Target, bacterial heat shock protein 15: MAAMSGAESVRLDRWLWAARFFKTRRLAVDAIKGGKVDVDGVRAKPARAVRIGQRLVIHKGPQTFEVHVDGLSEQRGPAAQAQMLYTETPDSVRAREQQRESLRAASAAQPRPDHRPDRRDRQRLADFKRGGRH

Starting binder: SKEEQELLEMAVRQLRGKVKKVEEMMADPKWGNPALHREFHRNTKAKLAYYEARLAEARAANQ

Predicted structure:
């Protein structure tokens, strides 16, 4: 594990904001106080120091992210730079893919009005299904 | 196990994408902050090498 070339740690609330998990530091603080963020398996406080190599579990709405800290920043840059600060764990990726497959299977089982079965995209724009694909 | 192999394949895929992305950013001066990009590149490549080795072991064990 390589050391950061700059600061050795950053406050958790600031890191979450810099990494773009939350739009503002206040929202990050609220999430931490609400028990939505664990650091290395321990519920954290907003001022908890974050270091490279630590594992975070972040509950953001219906989504749960498990990530390893790859970089530290005290400033919120563009989304592409923010994504450099962490890497999602394989287990977290699998859980999201399984949820997506579950939702797809549930959707496919739902009856459609019959005019002809087959394709497509349920777009937020399209009301009836033509489900999208083709 | 097969499940372990599938998880490792997902990790390798994700990390290869991140390496490619940071290399694109390093080639484009508009991004700035080259020290951060070099550190991320180094760390991500090290992680990729680790997961590639683990994947190779899992594939051998599942043969």
């Amino acid at each position: 594990m390589a050391a950061m070339s700059g600061a050795e740690s950053v406050r958790l609330d600031r890191w979450l904001w810099a990494a773009r998990f939350f739009k503002t530091r206040r929202l990050a603080v609220d999430a931490i106080k609400g028990g939505k963020v664990d650091v290395d398996g321990v519920r954290a406080k907003p001022a908890r120091a974050v270091r490279i190599g630590q594992r975070l579990v972040i509950h953001k709405g219906p989504q749960t992210f498990e990530v390893h800290v790859d970089g530290l920043s005290e400033q919120r840059g563009p989304a592409a730079q923010a994504q450099m600060l962490y890497t999602e764990t394989p287990d977290s990726v699998r859980a999201r893919e399984q949820q997506r497959e579950s939702l797809r299977a549930a959707s496919a089982a739902q009856p459609r009005p019959d005019h002809r079965p087959d394709r497509r995209d349920r777009q937020r724009l399209a009301d009836f299904k033509r489900g999208g694909r083709h | 196990s097969k499940e372990e192999q599938e998880l490792l394949e997902m990790a390798v895929r994700q990390l290869r994408g991140k390496v490619k992305k940071v290399e694109e950013m390093m080639a484009d001066p508009k991004w700035g902050n080259p020290a951060l990009h070099r550190e991320f590149h180094r760390n991500t490549k090290a992680k990729l090498a680790y997961y590639e080795a683990r994947l190779a072991e899992a594939r051998a064990a599942n043969q």

All structures and binding changes described here were computed, and none was checked by measurement.

## Trial 1: W31E

Evaluating W31E suggested poorer binding than the starting binder, which remained the parent sequence. In the binder's loop, Trp31 had rested against target Pro78, Ala80 and Gln81, with a backbone hydrogen bond to Gln81. The variant gave no reliable pose, but a charged glutamate probably replaced that broad ring poorly.

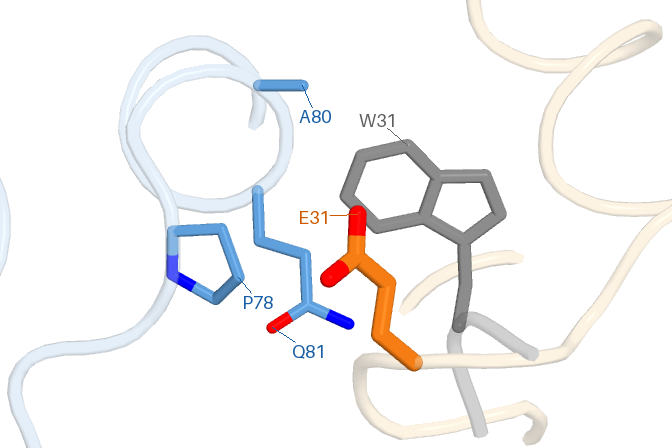
W31E overlaid on the parent pose, with the old side chain gray, the new one orange, and target Pro78, Ala80 and Gln81 blue. Throughout, dashed lines are the polar contacts of just the one model drawn; the text counts only contacts that most of the models share.

## Trial 2: L7Q+K18R

L7Q+K18R lowered predicted affinity. In the binder's first helix, Leu7 had touched target Pro90 and Arg94, while Lys18 hydrogen-bonded to the target backbone at Gln83 and Tyr86. The variant could not be placed confidently, and neither edit could be blamed alone.

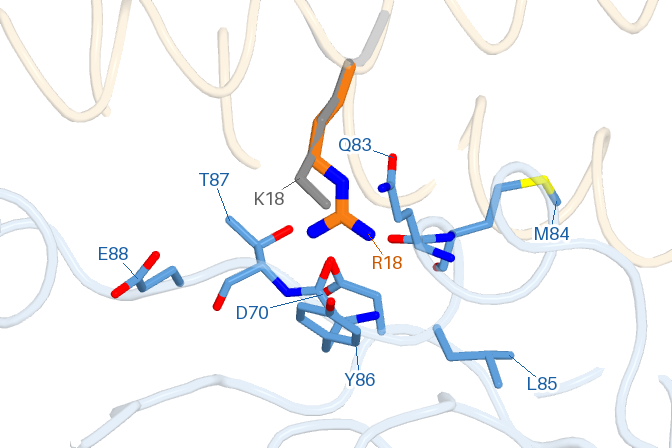
K18R overlaid on the parent pose, near target Asp70, Gln83 and Tyr86.

## Trial 3: W31V

The W31V variant was predicted to associate less readily than the parent sequence. Its pose was uncertain. Valine is nonpolar but small, so the target's Pro78, Ala80 and Gln81 patch apparently needed more than hydrophobic character alone.

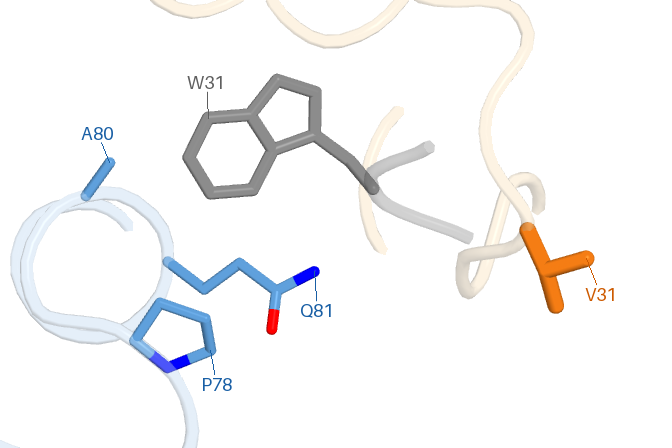
W31V overlaid on the parent pose, beside target Pro78, Ala80 and Gln81.

## Trial 4: K47M

K47M was likely a wash and was not kept. In the binder's second helix, Lys47's salt bridge with target Asp70 gave way to methionine packing against target His68. Binder Asn43 gained packing against Asp70, while binder Gln14 lost its hydrogen bond to the target's Glu88 backbone. These changes may have cancelled out.

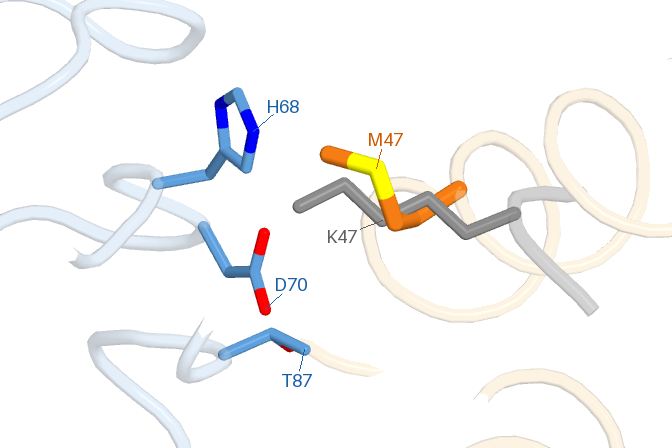
K47M with target His68, Asp70 and Thr87.

## Trial 5: A35V+E39F

Modelling A35V+E39F suggested essentially unchanged binding, so the parent sequence stood. Binder position 35 made no lasting contact either way, and position 39 went from grazing target Ile52 to lying against target Met4. Elsewhere, packing was both gained and lost, with no evident net benefit.

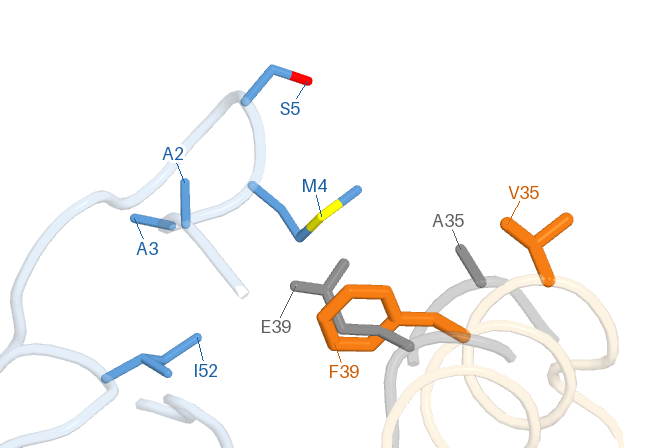
A35V+E39F with target Met4 and Ile52.

## Trial 6: F40K

The computed effect of F40K was a large drop in affinity. Binder Phe40 had packed against target Asp70 and Met84. No dependable pose emerged for the variant. Although lysine could in principle pair with aspartate, losing nonpolar cover over the methionine plausibly mattered more.

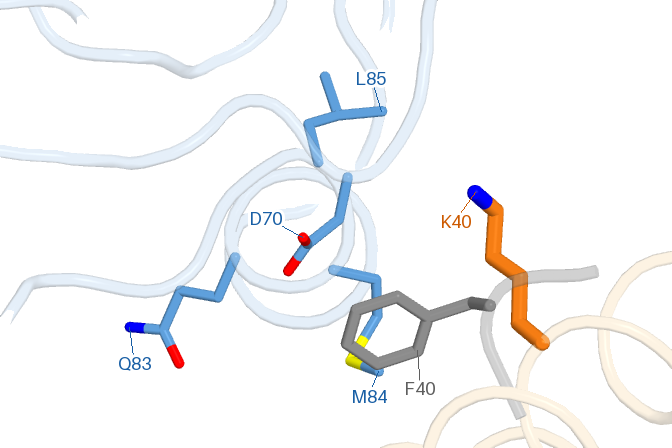
F40K with target Asp70, Met84 and Leu85.

## Trial 7: L36D

With L36D, the binder was expected to associate less readily than the parent sequence. Its Leu36 had leaned on target Met84. The variant's placement was unresolved, but a carboxylate is costly to shield from water and probably suited that nonpolar neighbour poorly.

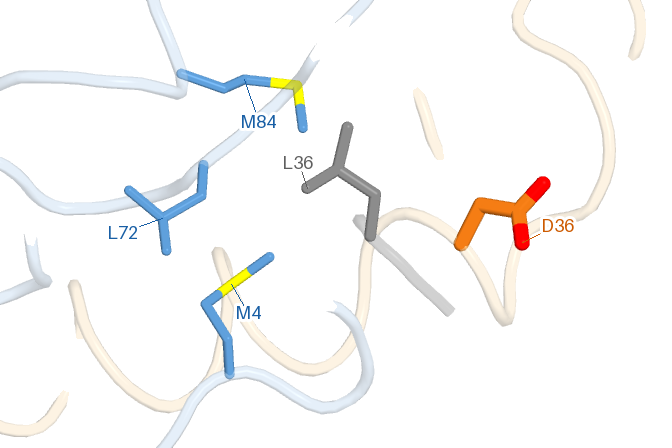
L36D overlaid on the parent pose, near target Met4, Leu72 and Met84.

## Trial 8: L36A

L36A was likely a setback, and it too yielded no trustworthy pose. Alanine shortened the side chain facing target Met84 without adding charge. Taken with L36D, this suggested that leucine's nonpolar bulk itself was useful.

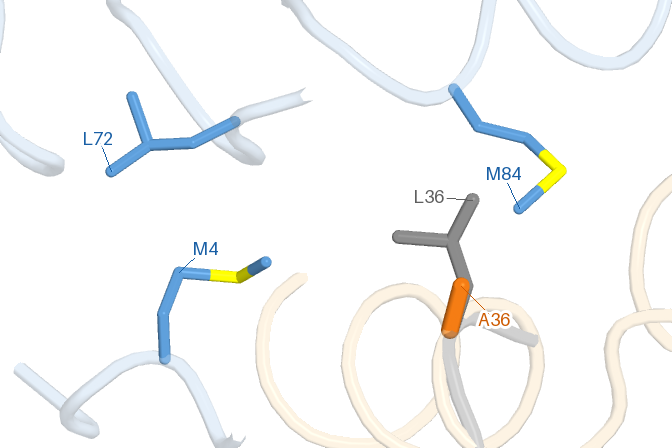
L36A overlaid on the parent pose, near target Met4, Leu72 and Met84.

## Trial 9: G32L+F40W

Predictions for G32L+F40W pointed to poorer binding. Binder Gly32 had only brushed target Gln81, whereas Phe40 sat against target Asp70 and Met84. Leucine might have strained the loop, or tryptophan crowded the interface, but the paired edits and an uncertain pose left the cause open.

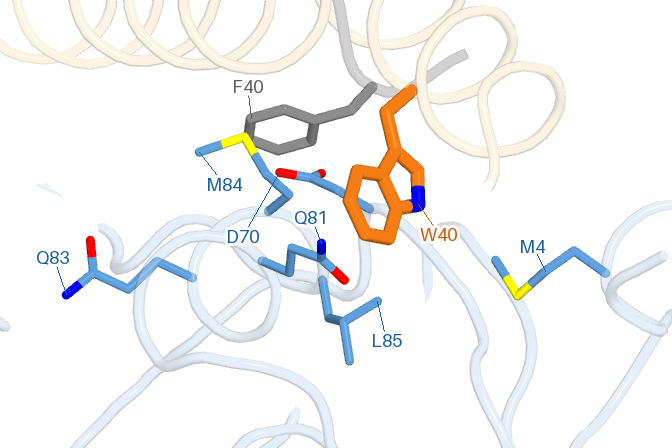
F40W with target Asp70, Gln81, Met84 and Leu85.

## Trial 10: L15Q+N43R

L15Q+N43R left predicted affinity about the same and was not carried forward. Binder Leu15 had hardly reached target Thr87, and glutamine hydrogen-bonded to it. At binder position 43, arginine replaced a hydrogen bond to the target's Asp70 backbone with packing against Ile52 and Asp70. Possibly offsetting this, binder Gln14 lost its bond to target Glu88, and binder Phe40 its contact with Asp70.

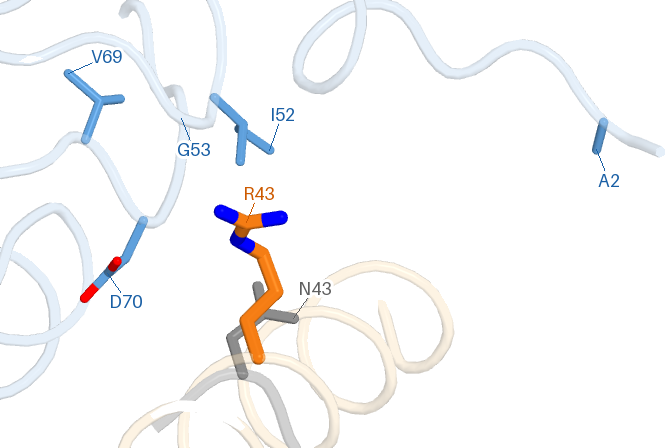
N43R with target Ile52 and Asp70.

## Trial 11: M25F

The M25F variant was modelled as associating less readily than the parent sequence. Met25, in the binder's first helix, had lain across target Ala80, Gln81 and Met84. No convincing pose was found for the variant. A flexible chain may have followed that helical surface better than a rigid ring.

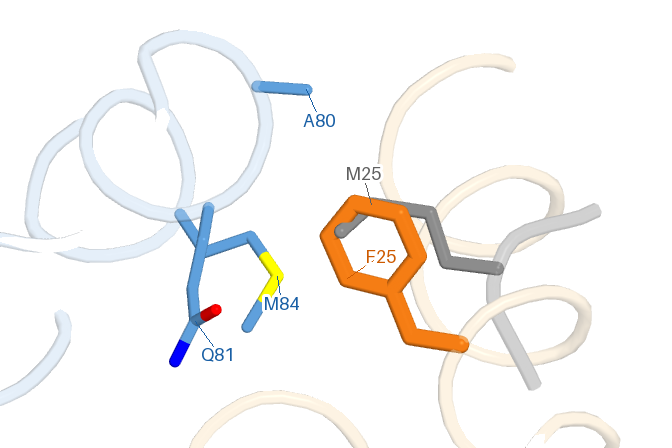
M25F with target Ala80, Gln81 and Met84.

## Trial 12: L15Y

L15Y was likely an improvement, and the variant became the parent sequence. Where leucine had only skimmed target Thr87, tyrosine packed against and hydrogen-bonded to both Thr87 and Asp70. Binder Leu7, Gln14 and Lys18 also gained packing against target Asp91, Thr87 and Met84, respectively. A long ring ending in a hydroxyl seemed to supply both reach and polar pairing.

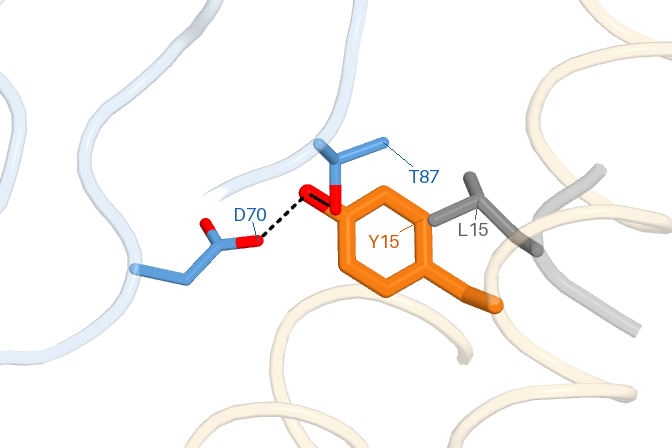
L15Y with target Asp70 and Thr87.

## Trial 13: L36F

Evaluating L36F suggested poorer binding than the new parent sequence, in which binder Leu36 just grazed target Leu72. Phenylalanine reached target Leu85, and binder Glu6 gained a salt bridge with target Arg94. However, binder Lys18 and Lys21 lost packing against target Met84, and binder His37 traded its hydrogen bond to target Gln81 for contact with Met84. The larger ring may have unsettled more valuable interactions than it added.

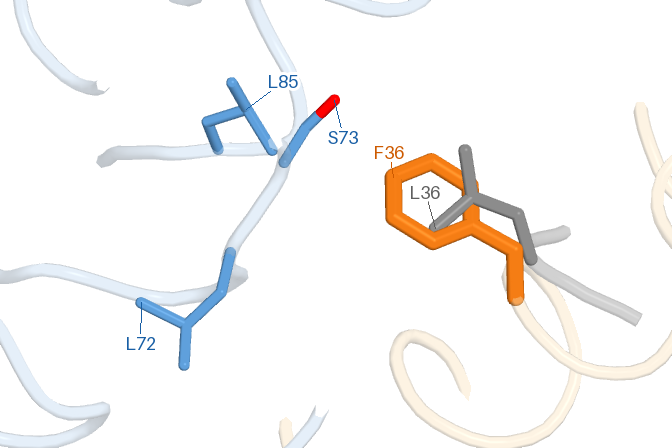
L36F with target Leu72, Ser73 and Leu85.

## Trial 14: K18M

K18M sharply lowered predicted affinity. Binder Lys18 had hydrogen-bonded to target Thr87 and the backbone of Gln83 and Tyr86, while packing against Met84 and Thr87. The variant could not be positioned reliably. Methionine has a similar length but no ammonium group, so the loss of those bonds was the probable cause.

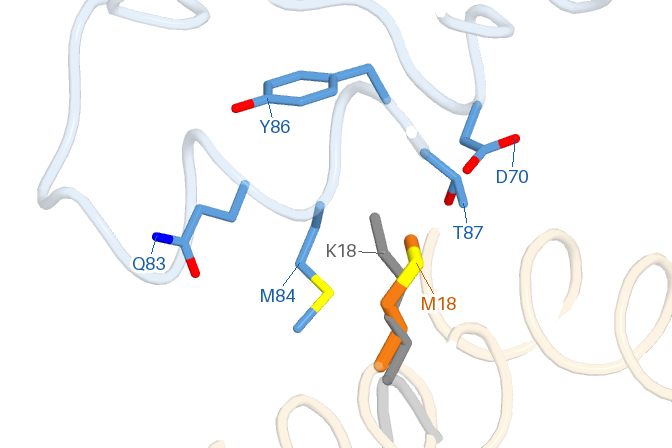
K18M overlaid on the parent pose, near target Gln83, Met84, Tyr86 and Thr87.

## Trial 15: Q14Y

The Q14Y variant was predicted to associate far less readily than the parent sequence. Binder Gln14 had lain against target Thr87 and hydrogen-bonded to the Glu88 backbone. The variant's pose was in doubt, but tyrosine may have been too bulky to sit so near the target's main chain.

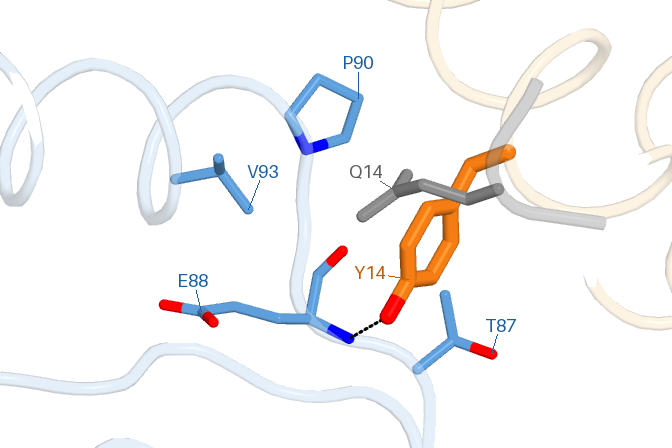
Q14Y with target Thr87, Glu88, Pro90 and Val93.

## Trial 16: H37S+N43L

H37S+N43L was likely a major setback. Binder His37 had hydrogen-bonded to target Gln81, whereas serine found no stable partner. At binder position 43, leucine exchanged the bond to the target's Asp70 backbone for contact with target Met1. Either loss could have contributed, and the trial did not separate them.

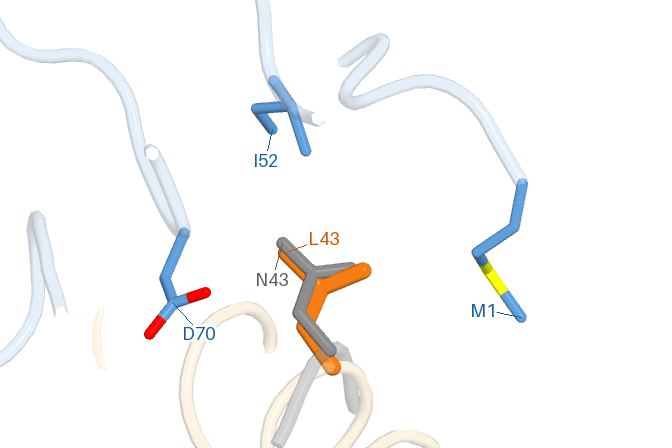
N43L with target Met1, Ile52 and Asp70.

## Trial 17: F40L

Modelling F40L suggested much better binding, and the edit joined L15Y in the parent sequence. Binder Phe40 had by then rested on target Met84 and Leu85, while leucine sat against Asp70 and Met84. Binder Met25, Leu36 and Glu39 gained packing against target Ala80, Gln81 and Ile52, respectively. A smaller side chain that stayed nonpolar perhaps let both helices settle more closely.

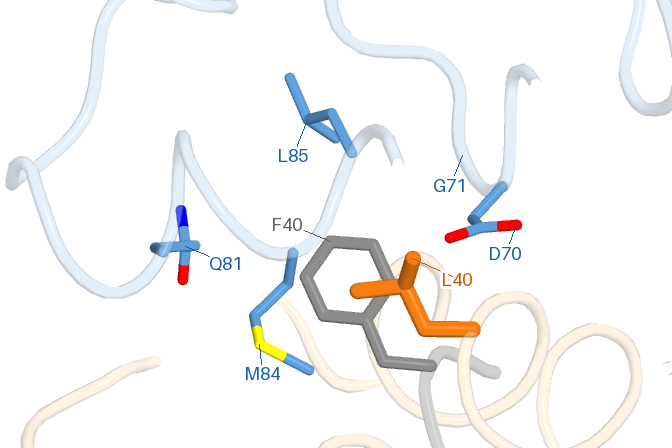
F40L with target Asp70, Met84 and Leu85.

## Trial 18: W31Y

W31Y reduced computed affinity and was dropped. Binder Trp31 had covered target Pro78, Ala80 and Gln81, but tyrosine retained only Pro78, and binder Met25 lost contact with Ala80. Together with the glutamate and valine variants, this suggested that the patch favored tryptophan's full double ring.

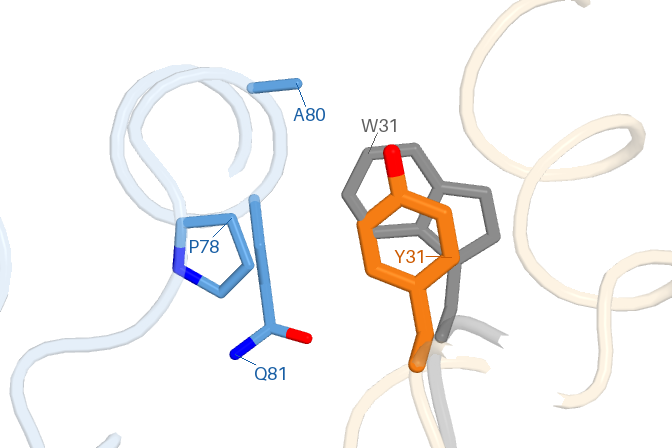
W31Y with target Pro78, Ala80 and Gln81.

## Trial 19: E39S+N43V

The E39S+N43V variant was predicted to associate more readily than the parent sequence, and both edits were kept. Binder Ser39 largely gave up glutamate's contact with target Ile52. Binder Val43 still touched Ile52 and packed against target Asp70 instead of bonding to its backbone. Binder Lys18 gained a salt bridge with Asp70. Compact packing or less negative charge near that aspartate may have helped, but neither edit was tested alone.

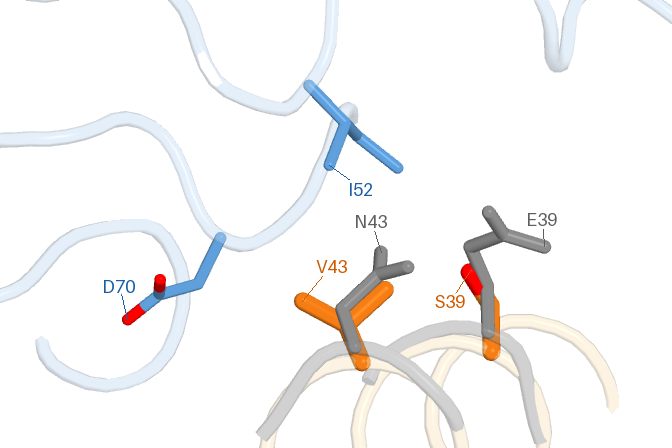
E39S+N43V with target Ile52 and Asp70.

## Overall best design

The best design carried L15Y+E39S+F40L+N43V. It had a confidently modelled interface and was predicted to bind far better than the starting binder.

Final sequence: SKEEQELLEMAVRQYRGKVKKVEEMMADPKWGNPALHRSLHRVTKAKLAYYEARLAEARAANQ

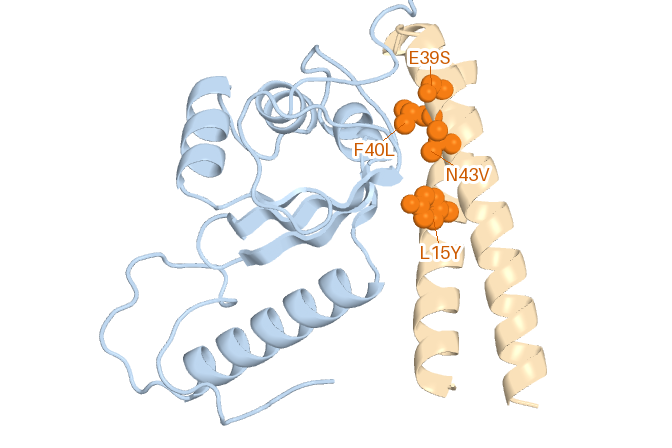
The final complex, with the target pale blue, the binder pale orange, and the side chains changed by L15Y+E39S+F40L+N43V as orange spheres.

## What the target wants from a binder

On the binder's first helix, the predictions favored well-placed hydrogen bonds: Gln14 to the target's Glu88 backbone, Lys18 to its Gln83 and Tyr86 backbone, and Tyr15 to its Asp70 and Thr87. Binder Leu7 and Met10 added nonpolar cover around target Pro90, though neither was edited alone.

Along the target stretch from Pro78 to Leu85, they favored nonpolar binder side chains of particular sizes: flexible Met25, broad Trp31, and leucines at positions 36 and 40. Binder His37, bonded to target Gln81, and the small Ser39 and Val43 near target Ile52 were supported only by paired edits.

The predictions argued against charge at binder positions 31, 36 and 40, smaller side chains at 31 and 36, and removing the amine at 18. They also disfavored the aromatic rings tried at 14, 25 and 36, and preferred leucine to phenylalanine at 40. Added bulk was favored only at position 15, where the original side chain had scarcely reached the target.